The starting design was a 124-residue nanobody (VHH) that used its CDR2 and CDR3 loops to sit against a thioredoxin family protein from a Betaproteobacteria bacterium. All structures and outcomes here came from a structural model, so they are plausible predictions that have not been checked by experiment. Residues are numbered sequentially along each chain, not by an antibody scheme.

Target sequence: MPRRSSLNSQASTTSPAMPATACIESAMVVVSCLCAEWCDTCVDYRPGFLALAQKFPDAQFRWIDIEDQADEVGDLEVENFPTIRVTRGSEVLFHGTQLPIHAHLERLLEELFARQGK

Starting nanobody: QVQLVESGGGLVQAGGSLRLSCAASRRDLVDYNMAWFRQAPGKEREFVAKIGAFLGITTYGDSVKGRFTISRDNAEYLVYLQMDSLKPEDTAVYYCAAYSYYGSHRNEDDIDYWGQGTQVTVSS

Predicted starting complex, target first:
């Protein structure tokens, strides 16, 4: 005897129409570094990249290996390493190659967050 | 264009120390990763150590960790390999190498410049 309630669980229309953070504030800022494990500069860059998150606690920092996570990279332009991508929800705030210098990334983020009213 | 010249090789007793130097002919190597490789008779060339162009971060081959130290002096265009606690197994020709900051020491095709090599011989 089929149970309609069990088949109907995946069709729940009670999913939140809008999370509270989306109503009041912009979506969380995500700072992604697109890199490759075979690149020595990427390996060198990663610890300081992740450590920089401590200065920007309102942003999520992500390390994306372009080979291991190719589905996430998709058709994104990755000409050289490191490639930095900063997004808020679906909005792209920055996408481009940076020199592998953490102070340059810190400055970029300070400028982007200043534009966002901080 | 770029020439790398190693020096400081020689004969040393086991347990001893030796410092290799690599002089770059041009200052445009400040943006390059620098590395040391070695090749013992009858063996393939193996990675020894590298130092990164921008952050100065070092990586060592497993057989030399804790005994060897790579460093660089960009103002003098020099790269060093300090070799301590030397073993007979460290006997080899040592090569200085330079490669672009987006390359890999694991792929010798990424090496843009090689030195001529300097002999290190460690006696028992």
């Amino acid at each position: 005897m089929p149970r309609r309630s069990s088949l109907n669980s995946q069709a729940s229309t009670t999913s939140p129409a809008m999370p509270a953070t989306a109503c009041i504030e912009s979506a969380m800022v995500v700072v992604s570094c697109l890199c490759a494990e075979w690149c020595d500069t990427c390996v060198d860059y990663r610890p300081g990249f992740l450590a920089l998150a401590q200065k920007f606690p309102d942003a999520q920092f992500r390390w994306i290996d372009i080979e291991d996570q190719a589905d996430e990279v998709g058709d994104l332009e990755v000409e050289n390493f490191p490639t930095i991508r900063v997004t808020r929800g679906s909005e792209v705030l920055f996408h481009g190659t940076q020199l592998p210098i953490h102070a340059h990334l810190e400055r970029l983020l300070e400028e982007l967050f200043a534009r966002q009213g901080k | 264009q770029v020439q790398l010249v190693e020096s400081g090789g020689g004969l040393v007793q086991a347990g001893g120390s030796l410092r290799l130097s690599c002089a770059a002919s041009r200052r445009d190597l400040v943006d390059y990763n620098m590395a040391w490789f070695r090749q013992a008779p009858g063996k393939e060339r193996e990675f020894v150590a590298k130092i990164g162009a921008f952050l100065g971060i070092t990586t060592y081959g497993d057989s030399v960790k804790g005994r060897f130290t790579i460093s660089r002096d960009n103002a003098e265009y020099l790269v060093y390999l300090q070799m301590d606690s030397l073993k007979p197994e460290d006997t080899a020709v040592y090569y200085c190498a330079a490669y672009s900051y987006y390359g890999s020491h694991r792929n010798e095709d990424d090496i843009d410049y090689w030195g001529q090599g300097t002999q290190v011989t460690v006696s028992s």

In CDR3, Y99, G103 and H105 hydrogen-bonded to target D40, and S104 to the backbone of target W38. Y101 lay against target T41 and P100, and Y102 against target N80. In CDR2, K50 formed a salt bridge with target D44, flanked by L55 and I57, while F54 rested on target L99, P100 and I101.

Each step changed the best design so far, called the parent, and was compared with it. All changes were in the nanobody.

## Step 1: N33G

N33G, in CDR1, ranked far worse and was discarded. The asparagine had only grazed target D40 and T41, yet with glycine the model found no reliable pose. Such light contact does not explain the loss, though the side chain may have supported the neighbouring loops.

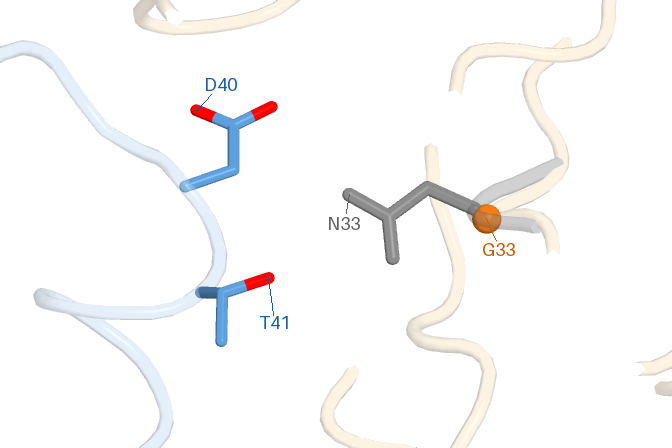
N33G laid onto the parent's pose near target D40 and T41, with the old side chain gray, the new one orange and target residues blue. Here and below, any dashes link polar atoms that lie close in one sampled model; the description keeps to bonds found in a majority of the models.

## Step 2: Y101H

With Y101H in CDR3, the ranking was essentially unchanged, and the parent stayed. Histidine kept the backbone hydrogen bond and packing with target T41 but no longer reached target P100. The tyrosine's contact with that proline apparently added little.

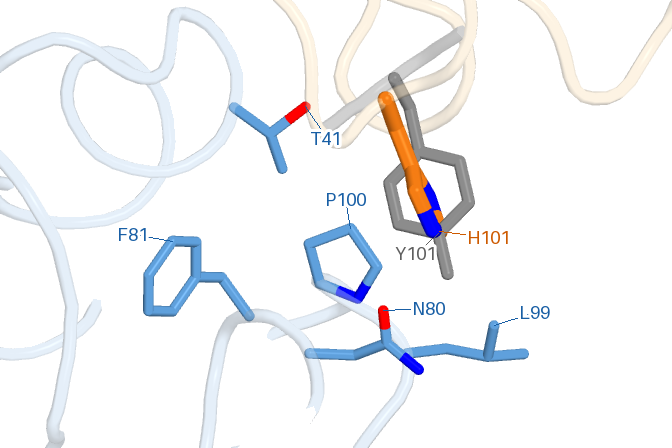
Y101H with target T41, N80, F81, L99 and P100.

## Step 3: N33K

N33K was expected to be a much weaker binder and was dropped. Lysine might have paired with nearby target D40, but no dependable pose emerged. Since both glycine and lysine failed, the site probably suited a compact polar side chain.

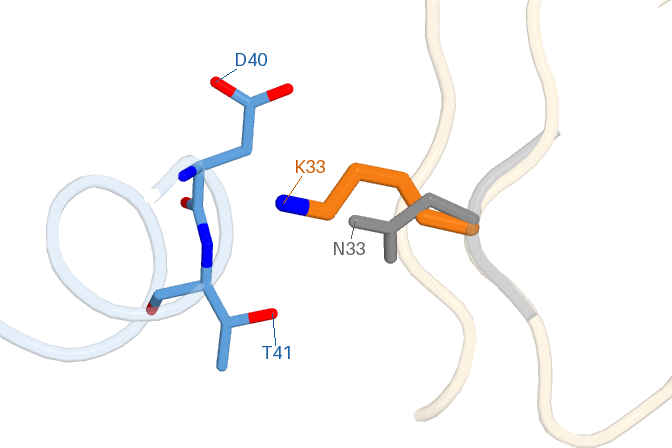
N33K laid onto the parent's pose beside target D40 and T41.

## Step 4: S104R

The CDR3 change S104R ranked far below the parent and was not kept. Serine had hydrogen-bonded to the backbone of target W38, and the arginine variant could not be placed with confidence. A short hydroxyl side chain can reach a backbone at close range, where arginine may have had no room.

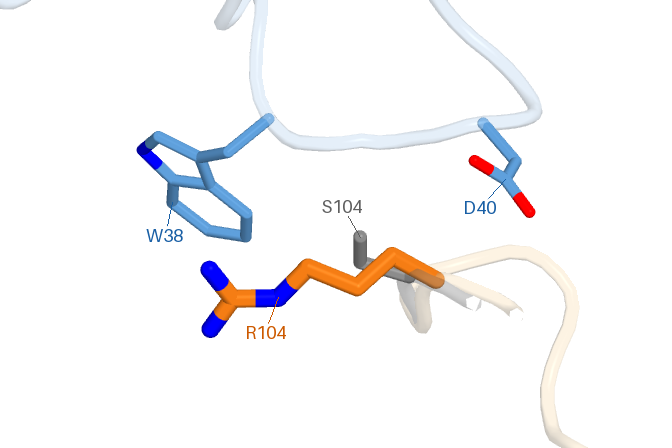
S104R with target W38 and D40.

## Step 5: Y99N

Y99N, also in CDR3, ranked much worse and was rejected. Tyrosine had both packed against target D40 and hydrogen-bonded to it, and without it the pose became uncertain. Asparagine can also donate a hydrogen bond, but probably lacked the reach and bulk needed.

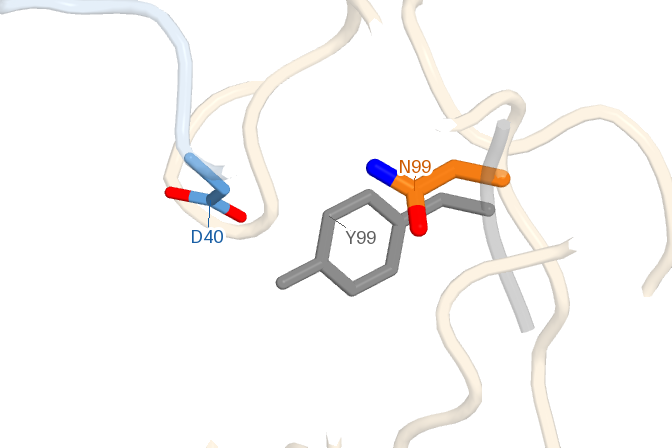
Y99N next to target D40.

## Step 6: I57T

I57T, in CDR2, ranked better and became the parent. Both residues packed against target D44, so the contacts alone did not explain the gain. Threonine retains isoleucine's branching but is smaller and polar, which may be more comfortable beside a carboxylate.

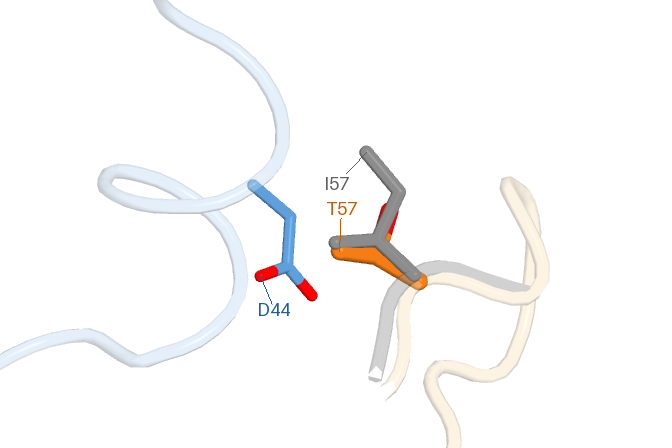
I57T next to target D44.

## Step 7: Y101S and G103R

Together, Y101S and G103R ranked far worse, and neither was kept. In this stretch of CDR3, Y101 had covered target T41 and P100, and G103 had made a backbone-to-backbone hydrogen bond with target D40. The variant had no trustworthy pose. Lost packing, crowding by arginine or both could have been responsible.

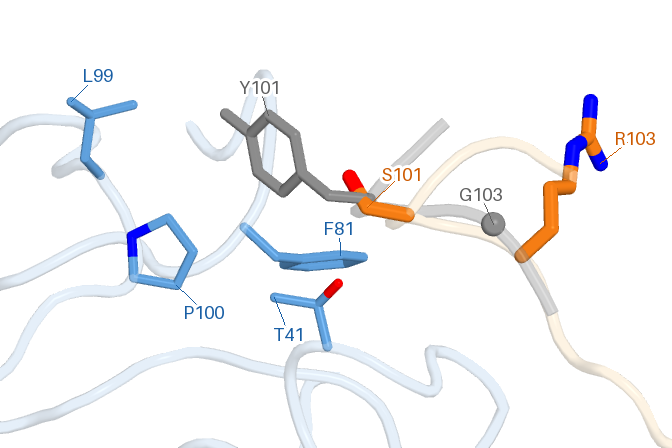
Y101S and G103R with target T41, F81, L99 and P100.

## Step 8: R106H

R106H was predicted to be a weaker binder, so arginine stayed. Neither residue at this CDR3 position touched the target consistently, leaving the drop unexplained by contacts. Arginine may have helped shape the loop or offered favorable charge near an acidic surface.

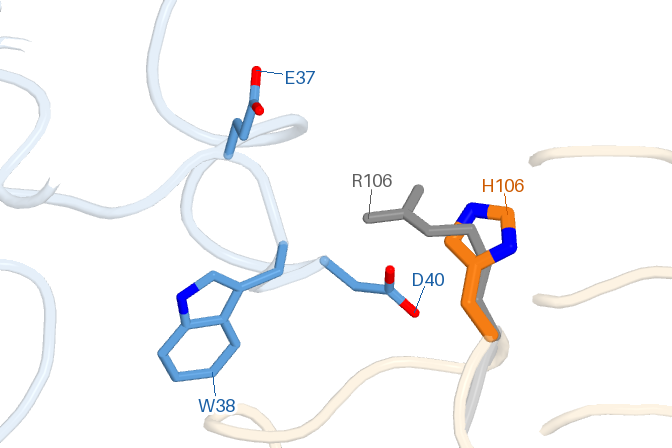
R106H with target E37, W38 and D40.

## Step 9: T57P

T57P ranked worse, and threonine was retained. Proline still packed against target D44, and the nanobody's K50 gained contact with target D40, but its L55 lost touch with target D44 and H102. Proline's rigid backbone probably shifted CDR2 enough to unseat that leucine.

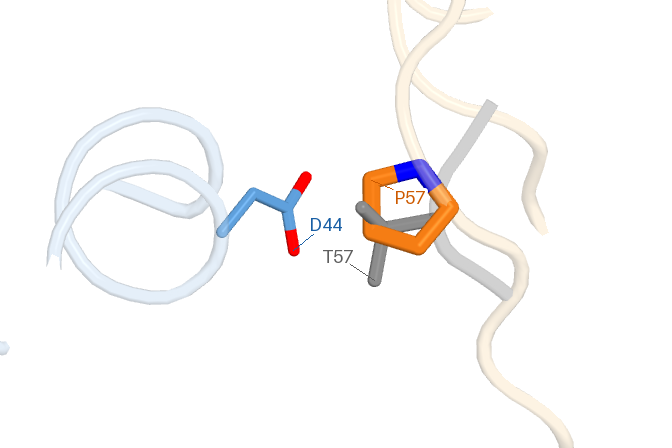
T57P next to target D44.

## Step 10: G103H

The G103H variant ranked below the parent and was set aside. Its backbone hydrogen bond to target D40 survived, and the neighbouring S104 even gained a bond to that aspartate, so lost contacts did not account for the result. The loop may have preferred a backbone shape that comes most easily to glycine.

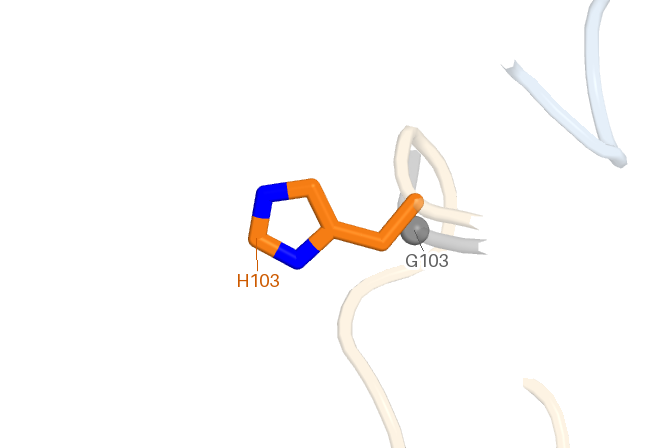
G103H, with no target residue close enough to be drawn.

## Step 11: F54V

F54V, in CDR2, was expected to be a far weaker binder and went no further. In the parent, the phenylalanine lay on target P100 and I101, whereas valine left the model without a credible pose. Valine is hydrophobic too, but probably could not cover this nonpolar patch as a broad ring did.

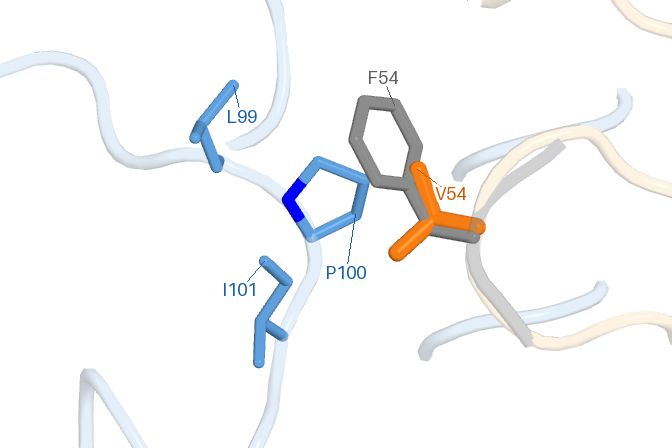
F54V with target L99, P100 and I101.

## Step 12: Y99V and G103E

Combining Y99V with G103E ranked much worse, and both were dropped. Each original residue had hydrogen-bonded to target D40, and no reliable pose remained. Valine cannot replace tyrosine's hydroxyl, and glutamate brought negative charge toward an aspartate. Both positions had already suffered from single substitutions, so either change could have contributed.

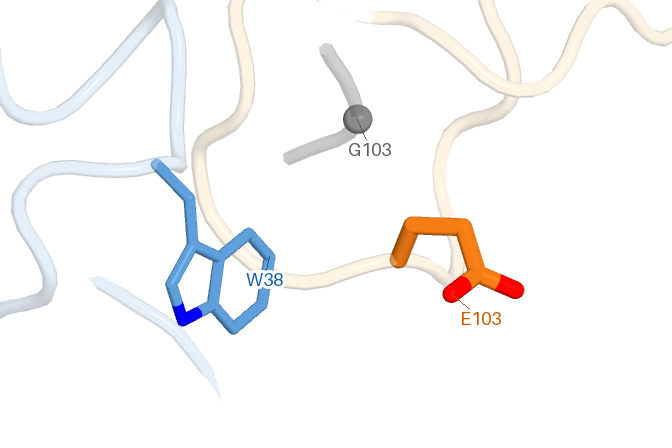
G103E laid onto the parent's pose near target W38.

## Step 13: Y102N

Y102N, in CDR3, ranked better and was carried forward. Tyrosine had rested on target N80, while asparagine packed against target F81 and hydrogen-bonded to its backbone. The shorter amide side chain seemed to fit closer to this target loop, where it could satisfy a main-chain polar group.

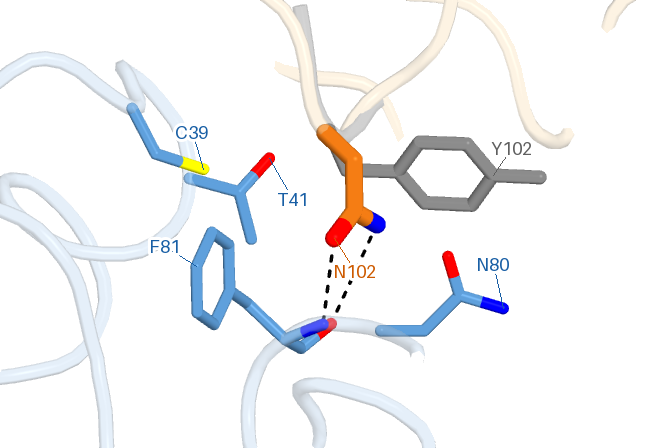
Y102N with target C39, T41, N80 and F81.

## Step 14: D110W

D110W was expected to be a stronger binder and became the new parent. Aspartate at this CDR3 position had made no lasting contact, but tryptophan packed against target W38. The large indole probably helped by burying aromatic surface and extending the interface.

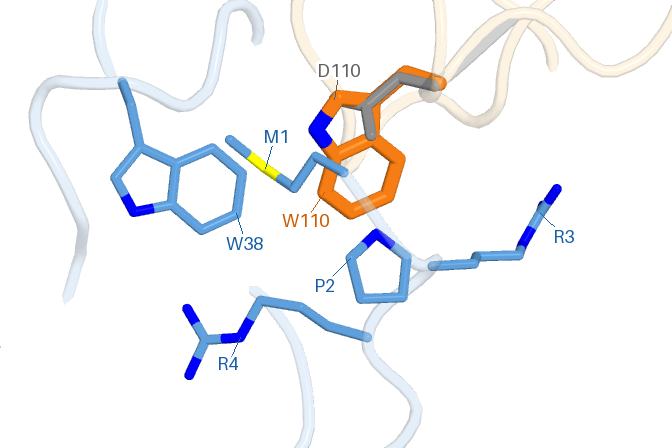
D110W with target W38 and M1 to R4, the old binder laid onto the new pose.

## Step 15: Y101L and D109E

The CDR3 pair Y101L and D109E ranked better, and both were kept. Leucine preserved the backbone hydrogen bond to target T41 and the packing on T41 and P100, while neither acid at position 109 made steady contact. New hydrogen bonds joined the nanobody's N33 to target T41 and its N102 to target N80. Leucine may have let the loops settle closer, but the two changes could not be credited separately.

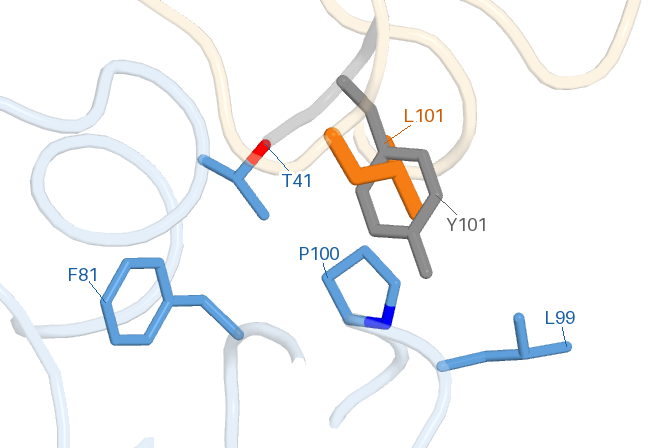
Y101L with target T41, F81, L99 and P100.

## Step 16: L101Y and W110D

L101Y with W110D ranked far worse, so the parent stood. Tyrosine made the same contacts as leucine, but aspartate gave up the packing on target W38, as did the nanobody's S104. The bonds from N33 to target T41 and from N102 to target N80 also disappeared. E109 was still present, so it was evidently not enough to maintain them, though the loss could not be divided between the two reversions.

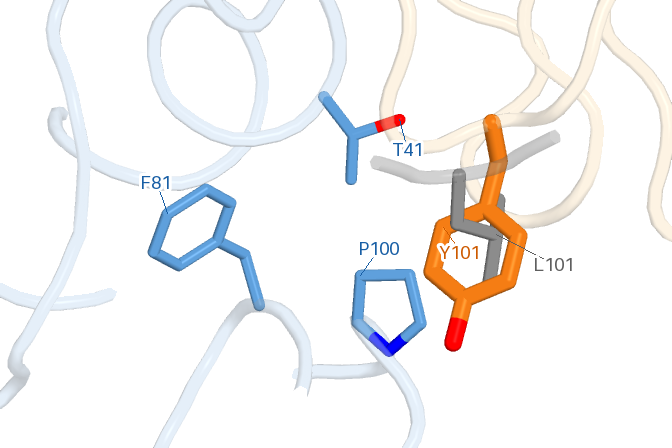
L101Y with target T41, F81 and P100.

## Step 17: Y99N and L101V

Y99N paired with L101V was predicted to be a much weaker binder and was discarded. The changes removed the tyrosine bonded to target D40 and shortened the side chain lying on target T41 and P100, and the complex could not be modelled confidently. Y99N alone had done similar damage in step 5, so little could be concluded about valine.

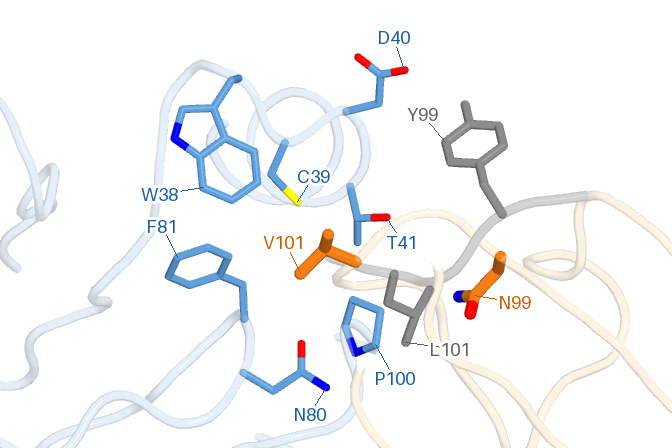
L101V and Y99N with target W38, C39, D40, T41, N80, F81 and P100.

## Step 18: F54I

F54I ranked far below the parent and was not adopted. Isoleucine still touched target P100 and I101 but missed target L99, which phenylalanine reached in this parent. The nanobody's N33 also lost its bond to target T41, and its L55 came away from target Y45. As with valine, a smaller branched side chain seemed unable to stand in for the ring.

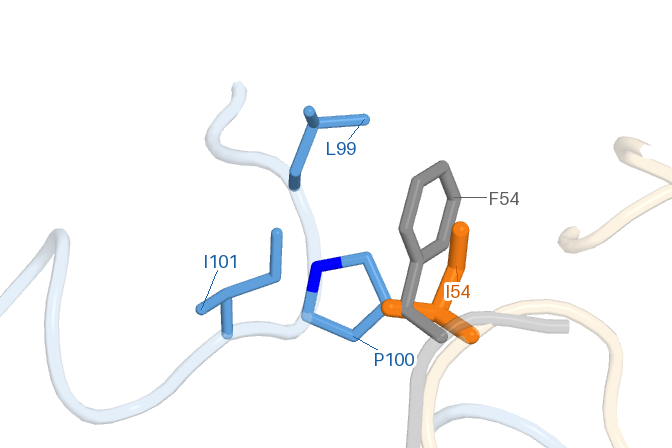
F54I with target L99, P100 and I101.

## The final design

The best design was the one from step 15, carrying I57T, Y101L, Y102N, D109E and D110W. It ranked far better than the start, and its interface was predicted with confidence.

Final nanobody: QVQLVESGGGLVQAGGSLRLSCAASRRDLVDYNMAWFRQAPGKEREFVAKIGAFLGTTTYGDSVKGRFTISRDNAEYLVYLQMDSLKPEDTAVYYCAAYSLNGSHRNEEWIDYWGQGTQVTVSS

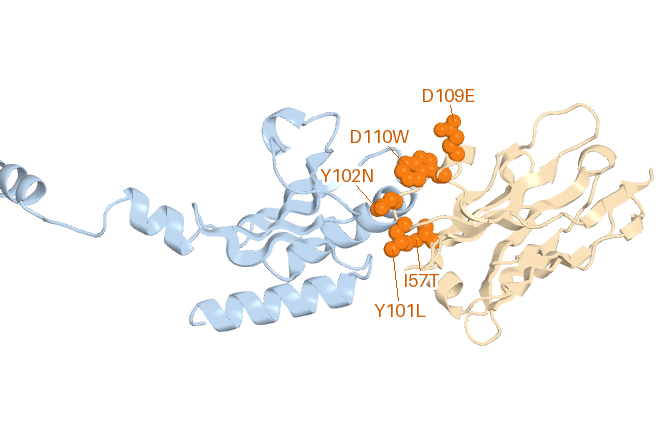
The final complex, with the target pale blue, the nanobody pale orange and the side chains that differ from the start as orange spheres.

## What the target wants

The predictions favored a polar core around the target's helical D40, T41 and D44. On the nanobody, that meant tyrosine at 99, glycine at 103 and a compact asparagine at 33, with threonine at 57 beside D44. The nanobody's K50, L55 and H105 also contacted this helix, though they were never varied. Short polar side chains suited the backbone of the target's loops, with serine at 104 for W38 and asparagine at 102 for F81.

Around that core, the predictions favored large aromatics on nonpolar surface: phenylalanine at 54 for target L99, P100 and I101, and tryptophan at 110 for target W38. Position 101 accepted tyrosine or histidine, and leucine did better when introduced with E109.

The model disfavored smaller side chains at 54 or 99, bulky ones at 103 or 104, glycine or lysine at 33, proline at 57 and histidine in place of R106. None of the variants that added a long positive side chain near target D40 kept a reliable pose, despite the opposite charges.